# Fitting a nanobody to a helix-turn-helix transcriptional regulator

How can one binder satisfy a surface that is greasy, acidic and basic within a short distance? This site on a helix-turn-helix transcriptional regulator mixes hydrophobic side chains, helical glutamates and a loop bearing lysine and arginine. Nothing here comes from a binding experiment: every structure and effect is a prediction.

Target: MPIIVDIDVMLAKRKMPVGVLAEKVGITPANLAVLKNGRAKAVRFTTLEALCEVLECQPGDLLRWESADRSHTATPSAGGPHPAVPSTQPTPLES

Starting nanobody: QVQLQESGGGLVQAGGSLRLSCAASGSSGYIESIGWYRQAPGKQRELVAAIYGVRRTDYANSVKGRFTISRDNAANTVYLQMNSLKPEDTAVYYCNVVIDDFDGDEYDYWGQGTQVTVSS

Structure prediction before any mutation:
Amino acid sequence: MPIIVDIDVMLAKRKMPVGVLAEKVGITPANLAVLKNGRAKAVRFTTLEALCEVLECQPGDLLRWESADRSHTATPSAGGPHPAVPSTQPTPLES
Amino acid sequence: QVQLQESGGGLVQAGGSLRLSCAASGSSGYIESIGWYRQAPGKQRELVAAIYGVRRTDYANSVKGRFTISRDNAANTVYLQMNSLKPEDTAVYYCNVVIDDFDGDEYDYWGQGTQVTVSS
Repeated sequence: MPIIVDIDVMLAKRKMPVGVLAEKVGITPANLAVLKNGRAKAVRFTTLEALCEVLECQPGDLLRWESADRSHTATPSAGGPHPAVPSTQPTPLES
Repeated sequence: QVQLQESGGGLVQAGGSLRLSCAASGSSGYIESIGWYRQAPGKQRELVAAIYGVRRTDYANSVKGRFTISRDNAANTVYLQMNSLKPEDTAVYYCNVVIDDFDGDEYDYWGQGTQVTVSS
């Protein structure tokens, strides 16, 4: 089950070209693509710190986990065993 | 693999200036830190100046106000401008780079060193 790196979401929110992020962080565009495209095996906290500083965000804005088999999931409020929209608060951490 | 090319060392009179350069090539991943250490005969290697992350700098107390570290991210090059040099600055100066290569390990690279000699 993959961890997803949402750098592209933050680039869009900041209206920042990927080349500008690469320059400000001090990484080549090719190496930044390794992170953006989910090919990294790991990332160090110092690298996350640099990304957060330049993109003005939190680590949770850059990283999310998706559980398996969400291809036909209804809206959260449609019912089933998953958390609903705001009327039901899921456990703080779902693993 | 990362290769480090150092330049700019040499002999200078006290009060003079030198500019050291270190160009990193073959880099893959993110440079977590880049900077300069020095080692005088009979002494331990010590930090001179470094850049950590995007812009945080650190200097040894003995060089503050005289030395300036700067970085050109497009060229993957760090510079150490050394002004008001003193005989006690005489040492071999080493470039150091620490890289996150996105594989769970940290990689630590050192240059071969460049001699700086300050005559009185």

Numbering runs sequentially along each chain, without an antibody scheme.

Initially, the binder's CDR1 sets Y30 against target V25, T47 and A50, while E32 pairs with target R44 and hydrogen-bonds to T46. In CDR2, V54 rests on target A50, E53 and V54, and R55 pairs with target E53. In CDR3, D100 and E106 engage target R44, and F102 lies against target I27, N31, V34, L35 and A40.

Each mutant carries swaps in the binder and is compared with the incumbent, the best design so far.

## Mutant 1: R55S/D103G

Can you tell whether R55S/D103G compromises binding?

Result: Yes, predicted binding is compromised. The mutant has no reliable pose. Serine cannot keep R55's salt bridge to target E53, and glycine removes a CDR3 side chain that grazed target K41 and A42. Either could be responsible, and neither is kept.

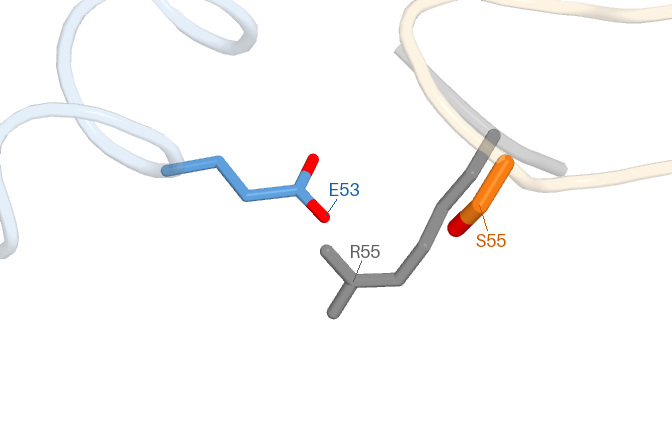
R55S near target E53, overlaid on the earlier pose, with the old side chain gray, the new one orange and target residues blue. Dashes in these pictures mark polar contacts in a single prediction; the text goes by what most predictions agree on, which may be fewer bonds.

## Mutant 2: G29V/Y30Q/D100M/D103F

Does binding survive G29V/Y30Q/D100M/D103F intact?

Result: No, it is predicted to weaken greatly, and the placement becomes uncertain. Glutamine removes Y30's ring, while methionine cannot reproduce D100's hydrogen bonds to target T47 and the R44 backbone. These are likelier suspects than the lightly contacting positions 29 and 103, but none is isolated. The incumbent stays.

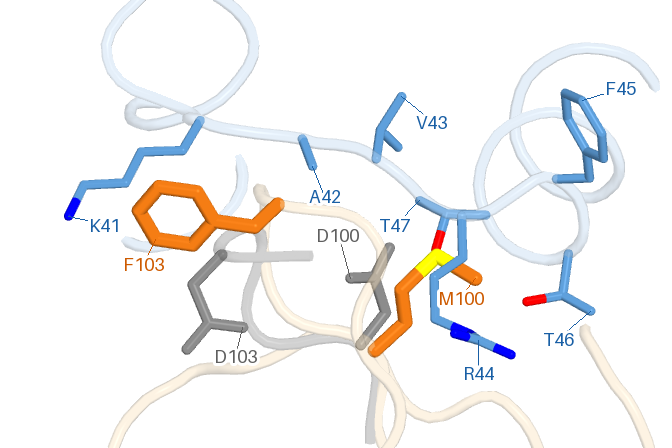
D103F and D100M overlaid on the earlier pose, beside target K41 through T47.

## Mutant 3: S28F/R55S/T57I/D58E

What impact does S28F/R55S/T57I/D58E have on binding strength?

Result: Predicted strength increases, and this becomes the incumbent. In CDR1, F28 makes a backbone hydrogen bond to target N31, which serine only brushed, and Y30 gains packing on target G26. S55 trades the salt bridge with target E53 for a hydrogen bond. CDR2 positions 57 and 58 make no lasting contact before or after. No swap earns sole credit, but arginine at 55 is evidently dispensable here.

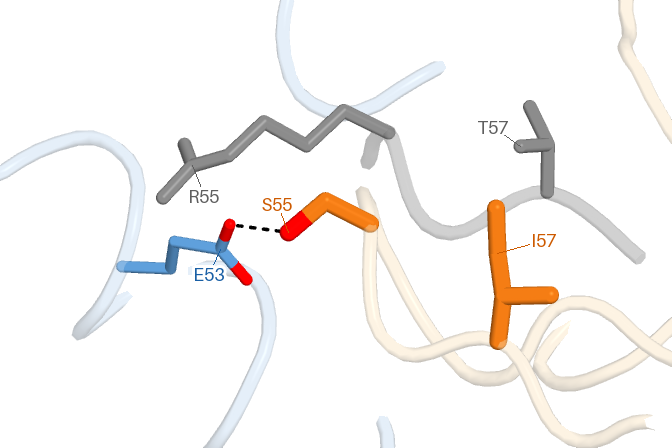
R55S and T57I, with target E53.

## Mutant 4: D103G

Would D103G alone compromise binding?

Result: Yes, severely, in the prediction. No dependable pose emerges, which D103's faint contact with target K41 and A42 does not explain. Perhaps glycine loosens the loop that presents F102, or the negative charge helps near target K41. D103 stays.

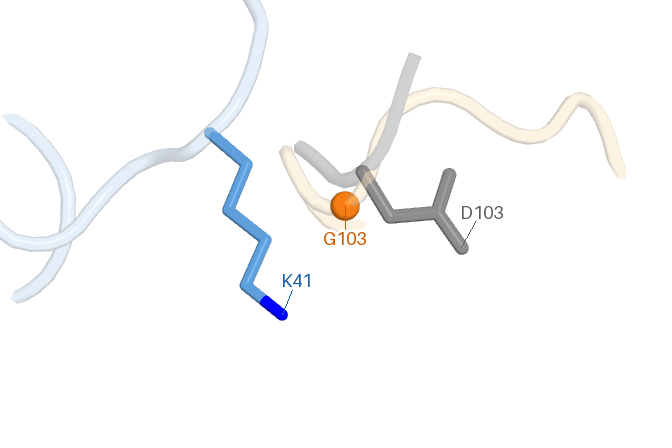
D103G beside target K41.

## Mutant 5: G53S/S55D

Does binding come through G53S/S55D intact?

Result: No, modelled binding is far weaker, with no settled pose. Aspartate puts a negative charge where S55 hydrogen-bonded to target E53, so repulsion is plausible. Serine may also crowd CDR2 where G53 skimmed target T46. Both are discarded.

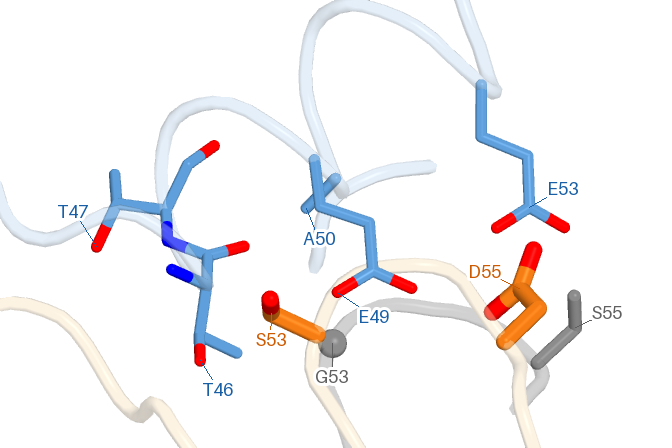
G53S and S55D overlaid on the earlier pose, near target T46, E49 and E53.

## Mutant 6: D105N/Y107D

How does D105N/Y107D affect binding strength?

Result: Predicted strength rises, and both CDR3 swaps enter the incumbent. Position 105 loses its slight touch on target R44, and 107 has no steady contact either way. Y30 gains a hydrogen bond to the target V25 backbone, but E106 loses its salt bridge to target R44 and binder V54 leaves target V54. The benefit seems indirect, and the contacts do not settle its source.

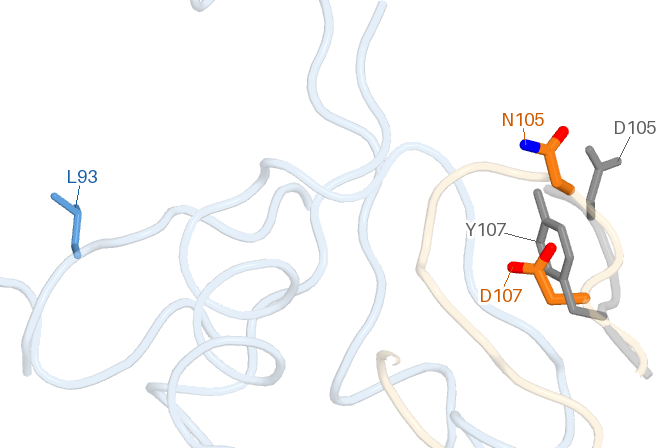
D105N and Y107D, with target L93.

## Mutant 7: Y30T/E32H

Is binding compromised by Y30T/E32H?

Result: Yes, heavily, by prediction, and no trustworthy pose is found. Threonine is probably too short to cover target V25, G26, I27, T47 and A50 as Y30 does. Histidine lacks the negative charge that E32 offers target R44. Two CDR1 anchors change together, so their shares are unknown. Both original residues stay.

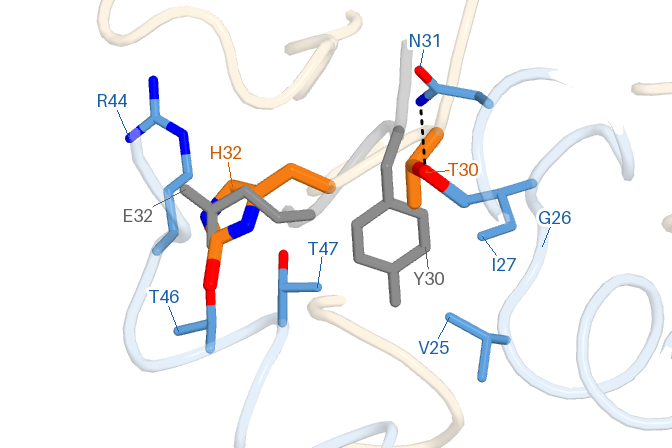
Y30T and E32H among target V25, I27, R44, T46 and T47.

## Mutant 8: Y30L/S55R/I99L/D103G

Does binding withstand Y30L/S55R/I99L/D103G?

Result: No, it is expected to weaken sharply, and the mutant is set aside without a credible pose. Leucine lacks Y30's ring and hydroxyl, arginine replaces S55's short link to target E53, and I99L reshapes a CDR3 residue that only grazed target R44. Since D103G was very costly alone, little can be concluded about the others.

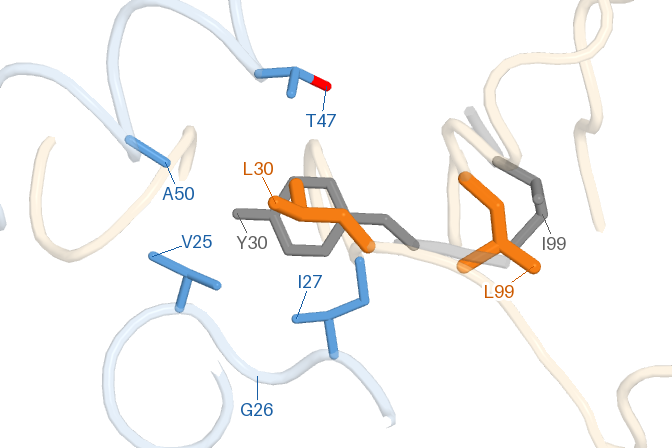
Y30L and I99L, with target V25, G26, I27, T47 and A50.

## Mutant 9: Y30F/D107Y

What does Y30F/D107Y do to binding strength?

Result: Predicted strength decreases, so the incumbent holds. F30 still covers target V25, I27, T47 and A50, but loses G26 and, lacking a hydroxyl, the hydrogen bond to the V25 backbone. Neighbouring G29 and E32 also lose hydrogen bonds. Y107 stays clear of the target. Gains elsewhere, including a salt bridge from D103 to target K41, apparently do not compensate.

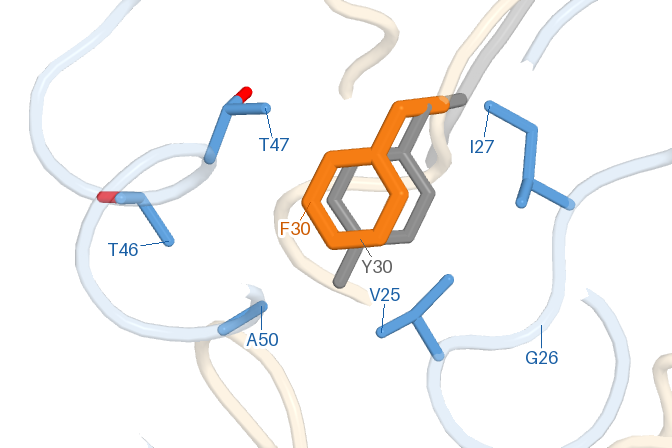
Y30F near target V25, G26, I27, T47 and A50.

## Mutant 10: S33T

Would you expect S33T to compromise binding?

Result: It doesn't; it strengthens predicted binding and is carried forward. This CDR1 serine had no steady contact, whereas threonine just reaches target T46. So slight a touch explains little, though the branched side chain may also steady the backbone beside E32.

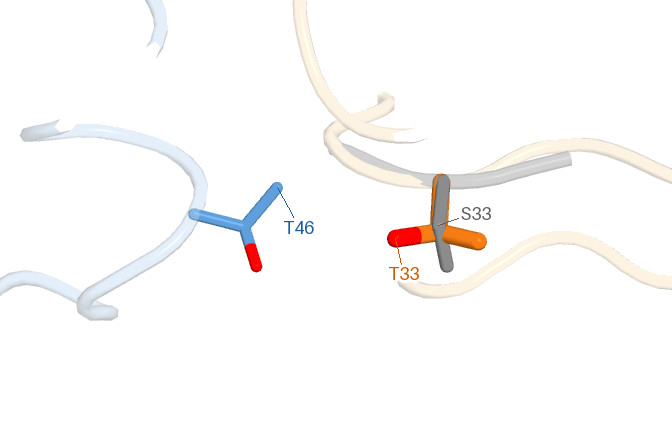
S33T beside target T46.

## Mutant 11: T33S/Y52R/V98K/D103G

Does binding survive T33S/Y52R/V98K/D103G intact?

Result: No, computed binding is much weaker, and the mutant is dropped. S33 and, in CDR2, R52 lose light contact with target T46. In CDR3, lysine gives up V98's packing on target R44 and may repel that arginine. Y30 loses its hydrogen bond too. G103 still skims target K41 and A42, so glycine there does not always abolish the pose. The blame cannot be divided.

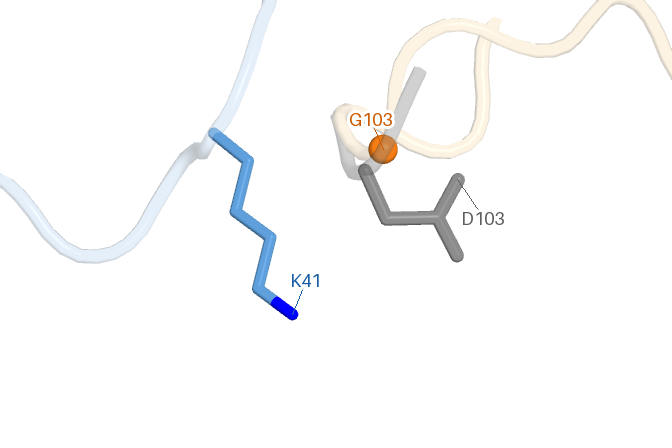
D103G next to target K41.

## Mutant 12: V54I/I99L

What is the effect of V54I/I99L on binding strength?

Result: Predicted strength falls, and neither swap is kept. The larger I54 adds target V25 and V54 to its contacts with A50 and E53, while L99 grazes target R44 as before. However, Y30 loses its hydrogen bond to target V25, and framework N73 leaves target G26. Extra packing may have come at the price of displacing neighbours.

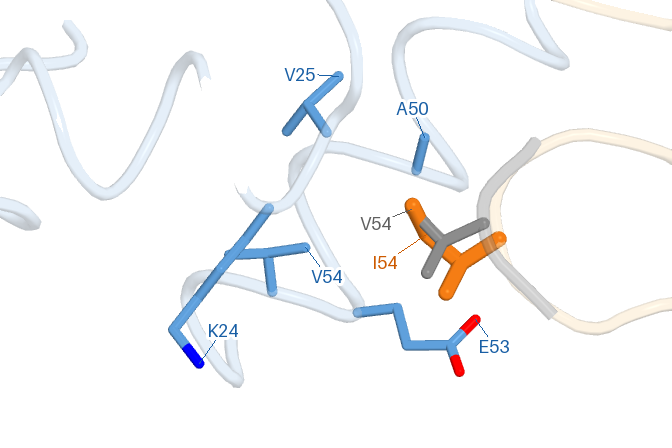
V54I among target K24, V25, A50, E53 and V54.

## Mutant 13: D107Y

Does D107Y compromise binding?

Result: No, predicted binding is about the same, and the incumbent keeps D107. Neither residue holds a contact with the target. New salt bridges from D103 to target K41 and E106 to target R44 bring no net gain. In hindsight, Y30F probably caused the loss in mutant 9, and D105N may have driven the gain in mutant 6.

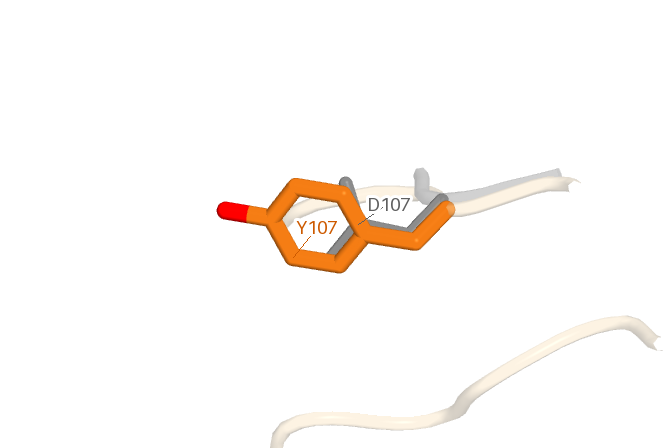
D107Y, with no target residue close enough to draw.

## Mutant 14: Y30F/G53I/S55T/E106D

Is binding left intact by Y30F/G53I/S55T/E106D?

Result: No, it is predicted to be far weaker, and the incumbent remains. I53 packs against target T46, E49 and A50, T55 keeps the hydrogen bond to target E53, and D106 forms a salt bridge with target R44. Yet F30 loses target G26, I27 and the V25 hydrogen bond, and V54 slips off target E53. Bulk at 53 may compound the missing hydroxyl.

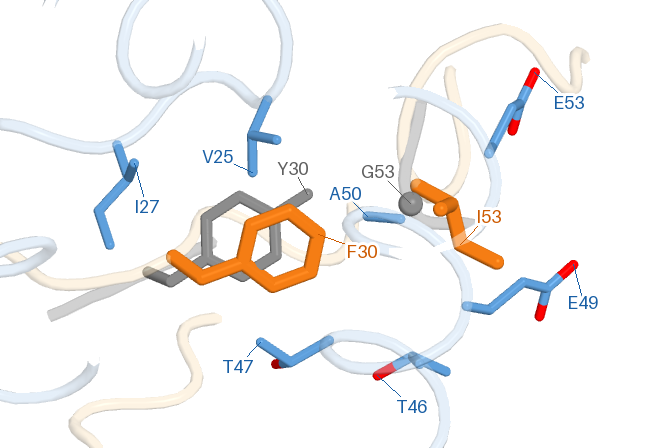
Y30F and G53I near target V25, I27, T46, E49 and A50.

## Mutant 15: T33R/F102R

How does binding strength respond to T33R/F102R?

Result: It drops steeply in the prediction, with no convincing pose. F102 sat against target N31, V34, L35 and A40, a largely nonpolar patch ill suited to arginine. R33 adds bulk and charge where threonine just met target T46. Either could hurt, and neither is adopted.

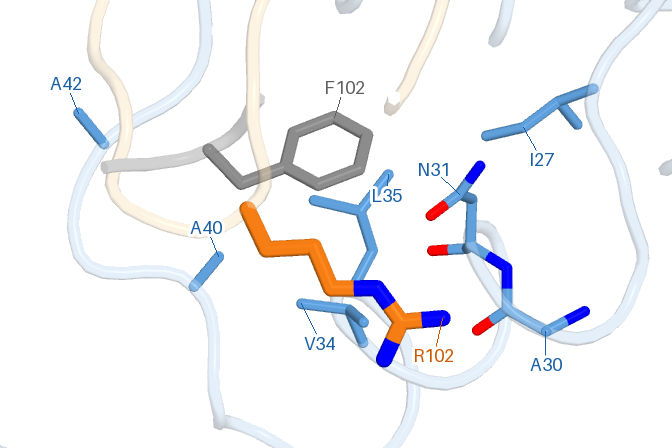
F102R overlaid on the earlier pose, among target I27, N31, V34, L35 and A40.

## Mutant 16: Y30L/R56S

Can you say whether Y30L/R56S compromises binding?

Result: Yes, predicted binding suffers greatly, and the pose is unresolved. Leucine cannot supply Y30's hydrogen bond or flat ring. Serine removes the packing and salt bridge that CDR2's R56 makes with target E49 in the incumbent. The losses cannot be separated, and both swaps are dropped.

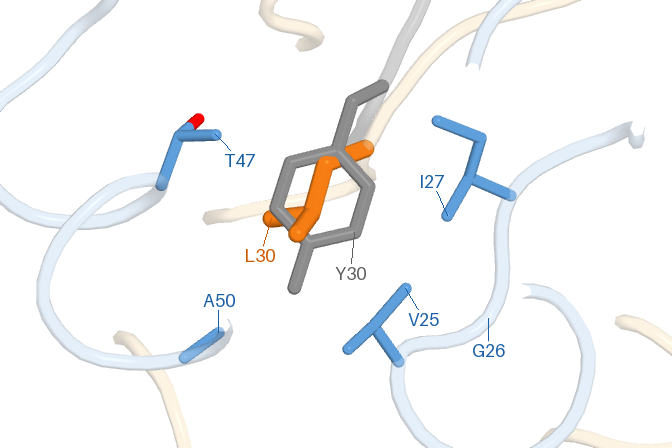
Y30L near target V25, G26, I27, T47 and A50.

## What this target wants

The best design is mutant 10, carrying S28F/S33T/R55S/T57I/D58E/D105N/Y107D. Its predicted binding is far better than the start's, with moderate confidence in the modelled interface.

Final nanobody: QVQLQESGGGLVQAGGSLRLSCAASGSFGYIETIGWYRQAPGKQRELVAAIYGVSRIEYANSVKGRFTISRDNAANTVYLQMNSLKPEDTAVYYCNVVIDDFDGNEDDYWGQGTQVTVSS

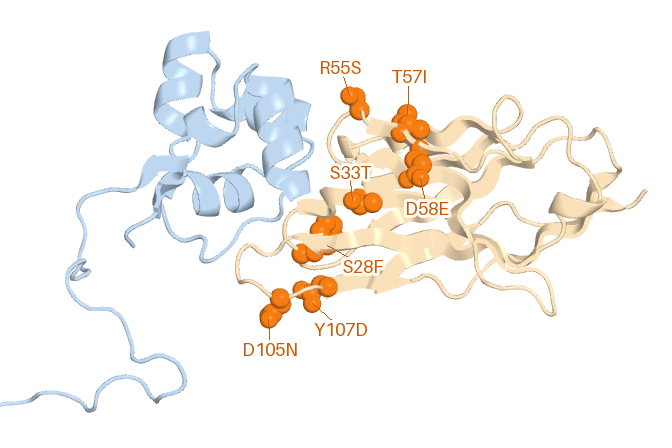
The final complex, with the target pale blue, the binder pale orange and side chains changed from the start as orange spheres.

The predictions favor two aromatic anchors on the binder. Tyrosine at 30 covers the target patch around V25 and hydrogen-bonds to its backbone; every mutant replacing it fares worse. Phenylalanine at 102 covers target V34, L35 and A40 while its backbone pairs with K41 and A42.

Around these, they favor acidic E32 and D100 with nonpolar V98 against target R44, basic R56 against target E49, and small, polar S55 at target E53. Most of these preferences rest on combined swaps. Single swaps support threonine at 33 and aspartate over glycine at 103, while 107 accepts aspartate or tyrosine.

The predictions discourage glycine at 103 and, less certainly, added bulk at 53 or 54, a charge at 102, and like charges facing target R44 or E53. New contacts appear to be a poor bargain when they disturb Y30.